# Minibinder variants against a Rhodanobacter antitoxin

The target is the antitoxin Xre/MbcA/ParS-like toxin-binding domain-containing protein from an unclassified Rhodanobacter.

Target sequence: MNNSMSRLSSTPLRAHGSYPAIQCAATAAVLRWAARIDADDAHALNWFRTVQIHELGNKTAAELVRDGAHDEVIRFLEEIIAGCRG

Starting minibinder: MSAVDEADMLLRELVEALENADLRSITRLLKEIVGSKDPYLQQFVEENAQAILNMMFVDPKDKEKFRRAFRRLKEAAEENIDLLAEEREIQAQ

Folding the sequences together gives this model.
């Protein structure tokens, strides 16, 4: 059953030891920080799902959250916001 | 201004956004709800985390999954509004 179709696209959000509530909190935190850069929530969600972050191994924010690395994404966004000041 | 009142307000706003299929408002409200320190909202998130994740990740082009995600999250929010009404009654005693 696991290998009957596109395994890559059909793999569910299986926890690597993570709980769904932790993933919700991580997702919301990343989106909140992204919205400080781009106030349009639809744009922030599209970025979260699709835009690869070159500085973080060309993974999307969604992939990094699934990997348990949401702190890395937030730090990256903090650096962008701090750079805007100077 | 109570924790019950704040949770009730945000969940009712979420139900309205779900009824209108307003993805921008849904995303904004879910971010606010998930990040809240309100104990009633924290409990809602813990009990309904999968429905929240499904709503955040659903592909709008998959119409069946899209409608199911909306219905499930709306039902969860409505149930919790009912629980908050019971809690408000207890606190008024």
């Amino acid at each position: 059953m696991n290998n009957s179709m596109s395994r890559l696209s059909s793999t569910p959000l299986r926890a690597h030891g993570s709980y769904p509530a932790i993933q919700c909190a991580a997702t919301a935190a990343v989106l909140r920080w992204a919205a400080r850069i781009d106030a349009d929530d639809a744009h922030a969600l599209n970025w979260f799902r699709t835009v690869q972050i070159h500085e973080l191994g060309n993974k999307t924010a969604a992939e990094l959250v699934r990997d348990g690395a949401h702190d890395e994404v937030i730090r990256f966004l903090e650096e962008i916001i701090a750079g805007c000041r100077g | 201004m109570s924790a019950v009142d704040e949770a009730d307000m945000l969940l009712r706003e979420l139900v309205e956004a779900l009824e209108n299929a307003d993805l921008r408002s849904i995303t904004r409200l879910l971010k606010e709800i998930v990040g809240s320190k309100d104990p009633y909202l924290q409990q809602f998130v813990e009990e309904n985390a999968q429905a929240i994740l499904n709503m955040m990740f659903v592909d709008p082009k998959d119409k069946e999954k899209f409608r199911r995600a909306f219905r499930r999250l709306k039902e969860a929010a409505e149930e919790n509004i009912d629980l908050l009404a019971e809690e408000r009654e207890i606190q008024a005693q």

All structures and binding effects here come from computation, and none is measured.

## Glu32 to Ser

The starting design is the first baseline, and each mutant is made from and compared with the current baseline. This one changes binder Glu32, a helix 2 residue with no stable target contact, to Ser.

The result is a predicted loss. The mutant cannot be placed reliably on the target, so contacts offer no explanation.

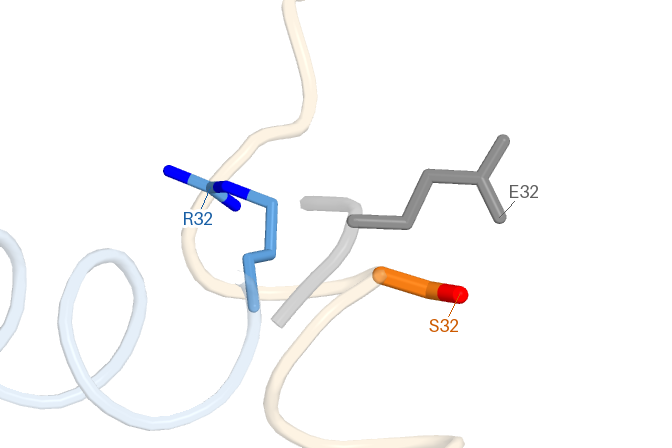
Glu32 to Ser beside target Arg32, with the old side chain in gray, the new one in orange and the target in blue. Only one of the repeated predictions is pictured each time, with dashes for its possible hydrogen bonds; only those that persist from model to model count as bonds in the text.

## Glu32 to Lys

Changing the same binder residue to Lys reverses its charge.

This is expected to hurt, and the binding geometry is again uncertain. Both replacements remove a negative charge, so Glu32 may contribute a longer-range attraction to target Arg32.

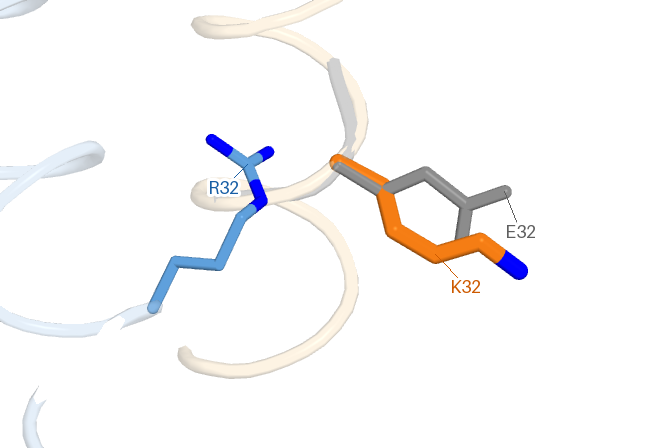
Glu32 to Lys, overlaid on the baseline's pose, near target Arg32.

## Arg24 to Phe

Binder Arg24, on helix 2, grazes target Asp40 and Asp41. Here it becomes Phe.

The change is predicted to weaken binding, and no dependable arrangement of the complex emerges. An aromatic ring plausibly suits this acidic patch less well than a positive charge does.

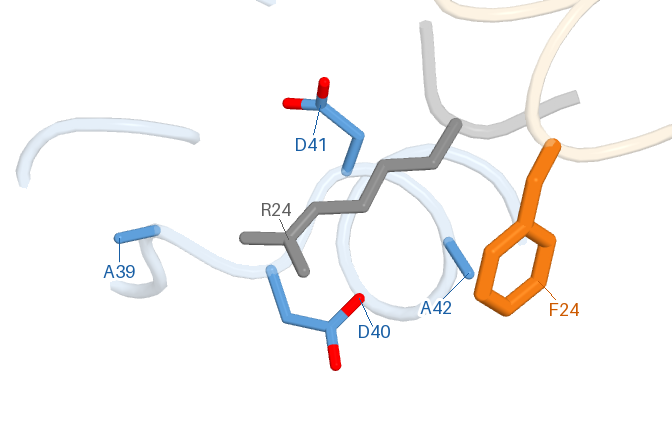
Arg24 to Phe with target Ala39, Asp40, Asp41 and Ala42.

## Leu53 to Gln

On binder helix 3, Leu53 rests against target Pro20, Gln23 and Cys24. Changing it to Gln keeps a similar size but adds polarity.

This is expected to reduce affinity. The new contacts are uncertain, but burying an amide in a largely nonpolar site probably costs hydrogen bonds to water without replacing them.

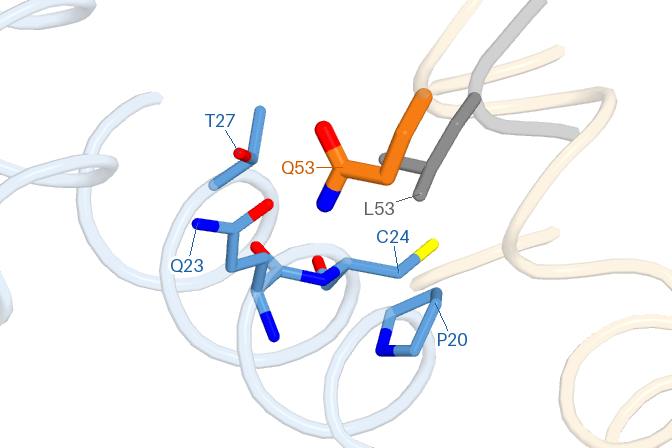
Leu53 to Gln with target Pro20, Gln23, Cys24 and Thr27.

## Thr27 to Lys

Binder Thr27, which lies against target Asp41 from helix 2, becomes Lys.

A predicted loss follows, with no trustworthy placement of the binder. Although Lys could pair with Asp41, its long side chain may not fit where the compact Thr does.

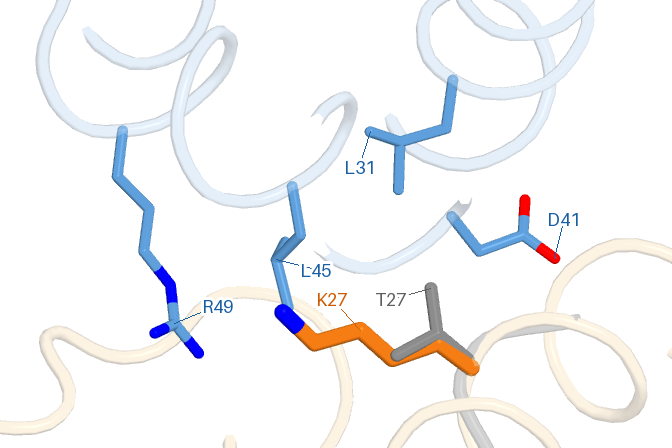
Thr27 to Lys, overlaid on the baseline's pose, with target Leu31, Asp41, Leu45 and Arg49.

## Glu46 to Lys

Binder Glu46, on helix 3, makes only glancing contact with target Ala21. This mutant changes it to Lys.

The reversal is expected to hurt, so the starting design remains the baseline. The complex is too uncertain to show why, though extra positive charge may be unwelcome on a target face with several arginines.

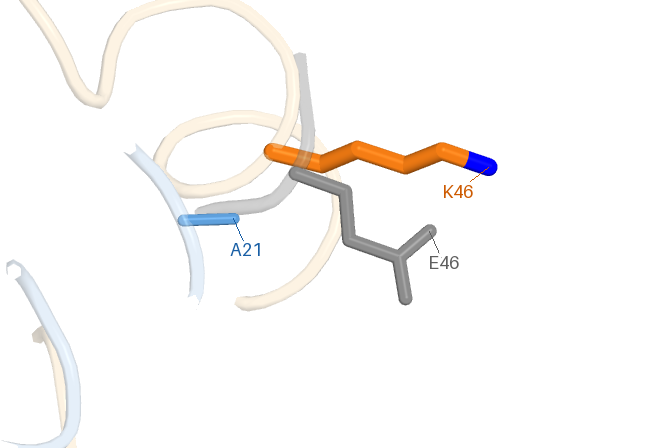
Glu46 to Lys near target Ala21.

## Met56 to Phe

Binder Met56, on helix 3, sits against target Thr27 and makes a backbone hydrogen bond to target Arg49. It changes to Phe.

The result is a large predicted gain, and this mutant becomes the baseline. Phe56 keeps both interactions and also reaches target Leu31. The broad, rigid ring probably fills this hydrophobic space more completely than the flexible Met.

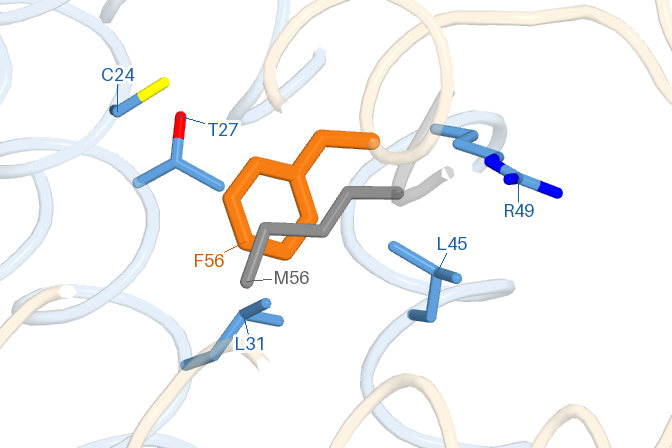
Met56 to Phe among target Cys24, Thr27, Leu31, Leu45 and Arg49.

## Ile52 to Met

Binder Ile52, one helical turn from Phe56, touches target Cys24. Here it becomes Met.

This is predicted to weaken binding, and Ile stays. Met still touches Cys24, so the contacts alone do not explain the loss. The branched Ile may fit more snugly and give up less freedom on binding.

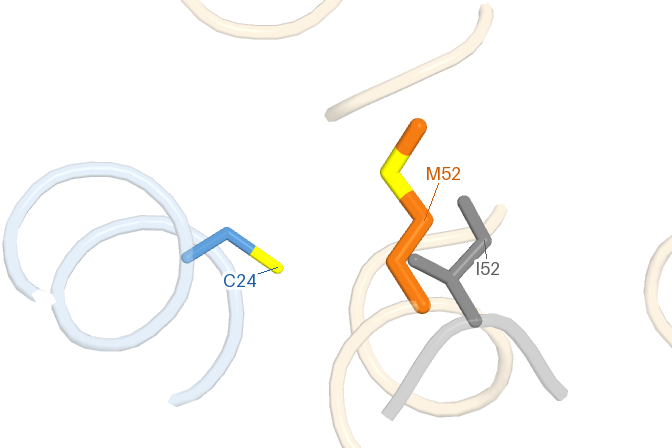
Ile52 to Met beside target Cys24.

## Met55 to Val

Binder Met55, on helix 3, hydrogen-bonds to target Arg49 through its backbone. The change is to Val.

It is expected to enhance affinity and is carried forward. Val55 keeps the backbone bond, while binder Phe57 gains contact with target Val65 and binder Val34 loses contact with target Ala25. The effect is probably indirect, with the smaller side chain letting its neighbors settle differently.

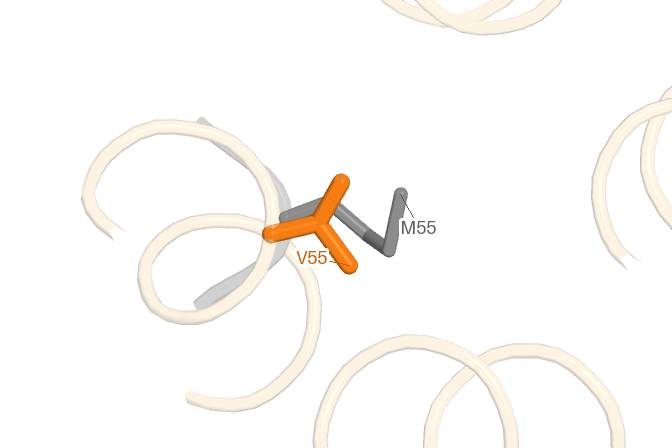
Met55 to Val, with no target residue near enough to be drawn.

## Gly35 to Glu

Binder Gly35, on helix 2, only brushes target Arg32. It changes to Glu.

Predicted binding is about the same, and the baseline stands. Glu35 meets target Ala28 and forms a salt bridge with Arg32. However, binder Lys31 loses its packing and backbone hydrogen bond with Arg32, and binder Phe57 leaves target Val65. The new interactions may simply offset the old ones.

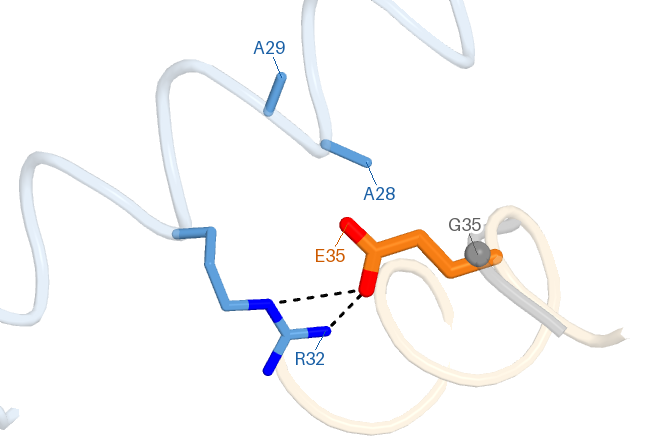
Gly35 to Glu with target Ala28, Ala29 and Arg32.

## Ser25 to Ala

Binder Ser25, on helix 2, has no persistent contact with the target. This mutant puts Ala there.

The change is predicted to be neutral and is not kept. Ala25 also stays clear of the target, which likely explains the indifference. Binder Phe57 again loses target Val65, suggesting that this contact matters little.

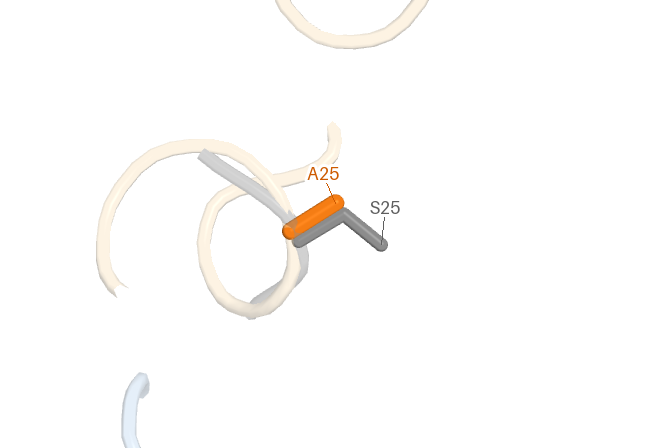
Ser25 to Ala, with no target residue within drawing distance.

## Lys31 to Ser

From helix 2, binder Lys31 lies along target Leu31 and Arg32, makes a backbone hydrogen bond to Arg32 and forms a salt bridge with target Asp41. It becomes Ser.

This is expected to reduce affinity, so Lys stays. Ser31 only skims target Ala28, Leu31 and Arg32, and binder Phe57 parts from target Val65. Ser is probably too short to replace either the nonpolar stem of Lys or its charged tip.

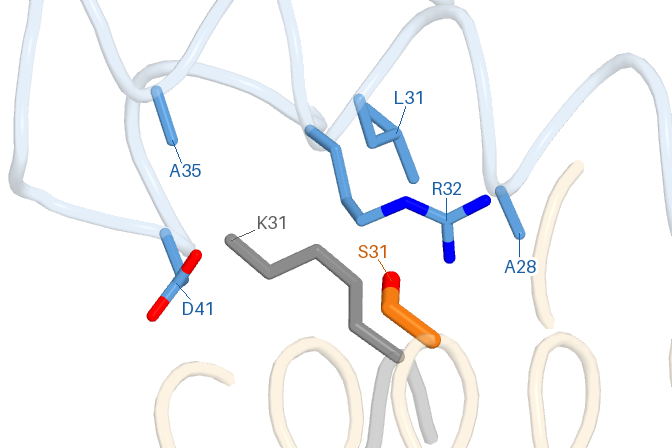
Lys31 to Ser with target Ala28, Leu31, Arg32, Ala35 and Asp41.

## Phe66 to Glu

Binder Phe66, on helix 4, makes no lasting target contact. The change is to Glu.

This is predicted to strengthen binding, and Glu66 joins Phe56 and Val55 in the baseline. It forms a salt bridge with target Arg49. Binder Pro60 also settles against target Arg49 and Thr50, while binder Phe57 loses target Val65. The likely benefit is a charge partner for an arginine already held by the binder's backbone.

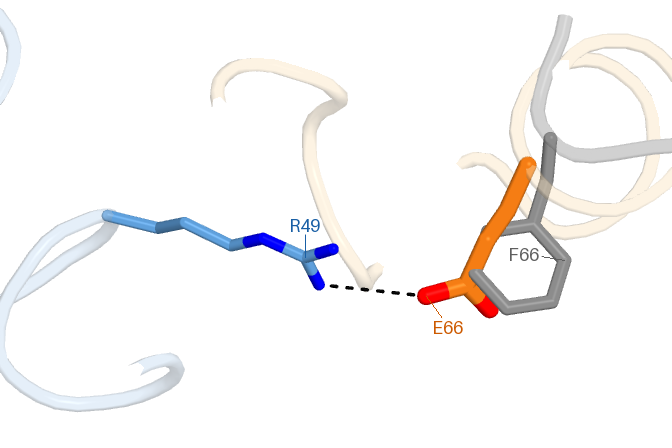
Phe66 to Glu beside target Arg49.

## Gly35 to Ser

In the new baseline, binder Gly35 still just grazes target Arg32. Here it becomes Ser.

Predicted affinity is essentially unchanged, and Gly remains. Ser35 hydrogen-bonds to Arg32, while binder Glu46 loses its hydrogen bond to the backbone of target Ser18. A bond at the interface edge may add little because water competes for it.

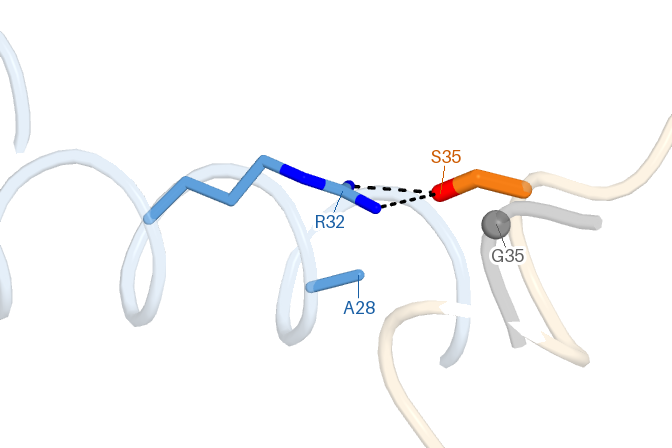
Gly35 to Ser with target Ala28 and Arg32.

## Arg24 to His

Binder Arg24 now forms a salt bridge with target Asp40 and leans on target Ala42. This mutant changes it to His.

Neither a gain nor a loss is predicted, so Arg stays. His24 lightly contacts target Asp40, Asp41 and Ala42. Binder Pro60 gains target Asn46, and binder Glu46 loses its bond to target Ser18. The salt bridge seems dispensable, so the earlier loss with Phe, on a different baseline, may reflect polarity more than charge.

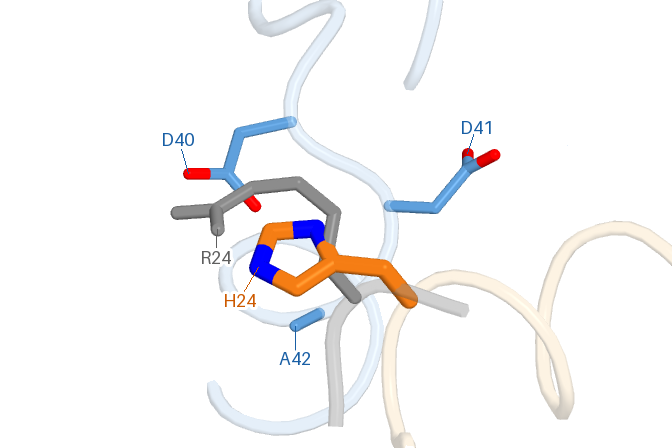
Arg24 to His with target Asp40, Asp41 and Ala42.

## Leu23 to Ile

Binder Leu23, on helix 2, rests on target Ala42 and Leu45. It changes to its isomer Ile.

Predicted binding holds level, and the change is not adopted. Ile23 keeps Ala42 but misses Leu45, and the bond from binder Glu46 to target Ser18 disappears. Neither lost contact appears essential.

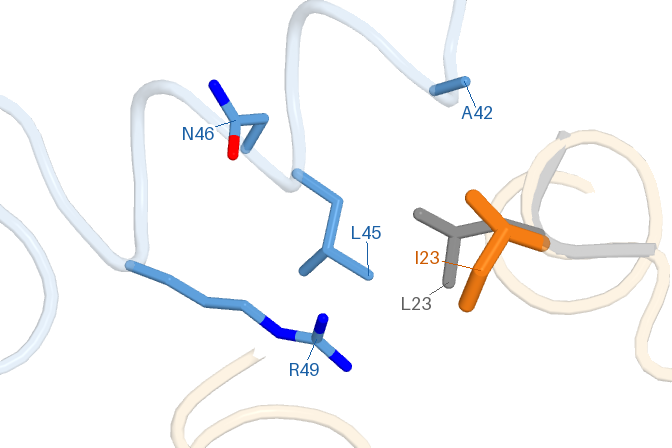
Leu23 to Ile with target Ala42, Leu45, Asn46 and Arg49.

## Gly35 to Trp

Binder Gly35, with its marginal contact to target Arg32, now becomes the bulky Trp.

Little effect on affinity is expected, and the baseline is unchanged. Trp35 lies against target Ala29 and Arg32, but binder Lys31 loses its backbone hydrogen bond to Arg32. As with Glu and Ser, a contact added here seems to be traded for one elsewhere.

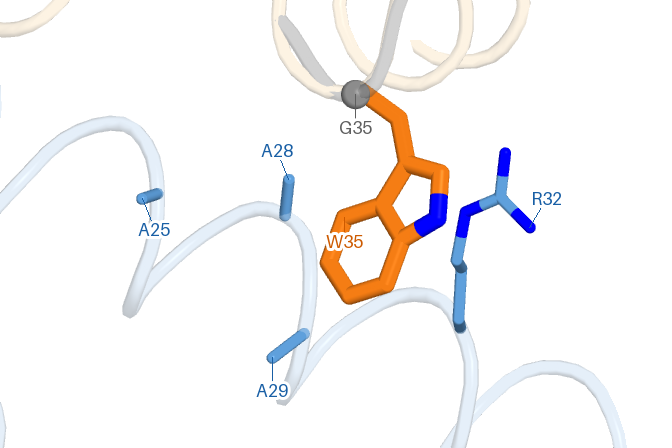
Gly35 to Trp with target Ala25, Ala28, Ala29 and Arg32.

## Leu23 to Asp

Binder Leu23, against target Ala42 and Leu45, changes to the shorter, charged Asp.

The prediction is again neutral, and Leu is retained. Asp23 touches Leu45 but no longer Ala42. Tolerance of both Ile and Asp suggests a partly exposed position that contributes little.

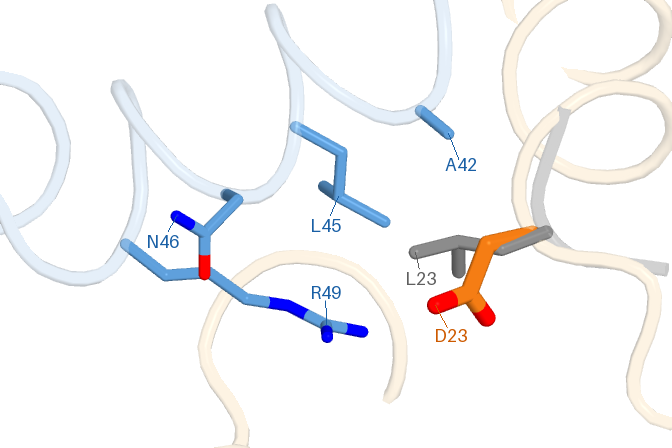
Leu23 to Asp with target Ala42, Leu45, Asn46 and Arg49.

## The final design and what the predictions favor

The best design of the series combines Met56 to Phe, Met55 to Val and Phe66 to Glu. It shows a large predicted gain over the start, and its interface is modelled with confidence.

Final sequence: MSAVDEADMLLRELVEALENADLRSITRLLKEIVGSKDPYLQQFVEENAQAILNVFFVDPKDKEKERRAFRRLKEAAEENIDLLAEEREIQAQ

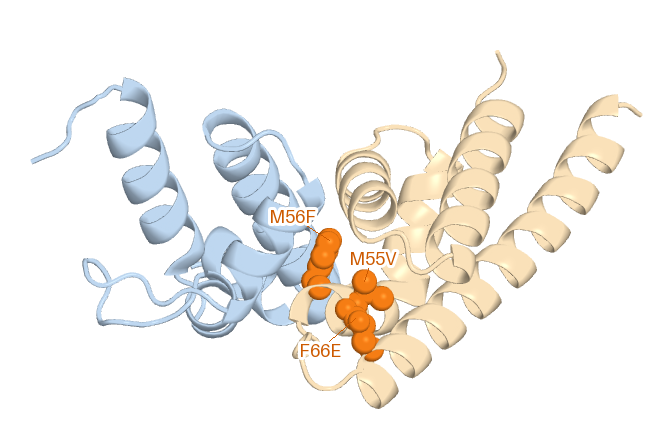
The whole final complex, with the target in pale blue, the binder in pale orange and the changed side chains Val55, Phe56 and Glu66 as orange spheres.

The predictions favor a hydrophobic binder face along the target helix that runs from Pro20 through Leu31. An aromatic ring at binder position 56 gives the largest predicted gain, and Ile52 and Leu53 are preferred over Met and Gln respectively. Binder Val34 and Ala49 extend this face, and Phe57 meets target Phe48, Ala62 and Arg66, though these three binder positions are untested.

Around that core, the predictions favor specific charge partners: a long, positive Lys31 for target Asp41, and an acidic Glu66 for target Arg49. That arginine also bonds to the binder backbone at positions 55, 56 and 58, and the compact Val is preferred over Met at 55.

They disfavor shortening binder Lys31 to Ser, replacing Glu32 with Ser or Lys, and placing Lys at 27 or 46 or Phe at 24, although only the first of these has a reliable structure to explain it. Binder positions 23, 25 and 35 tolerate the changes tried, and position 35 shows that an added contact need not improve predicted affinity.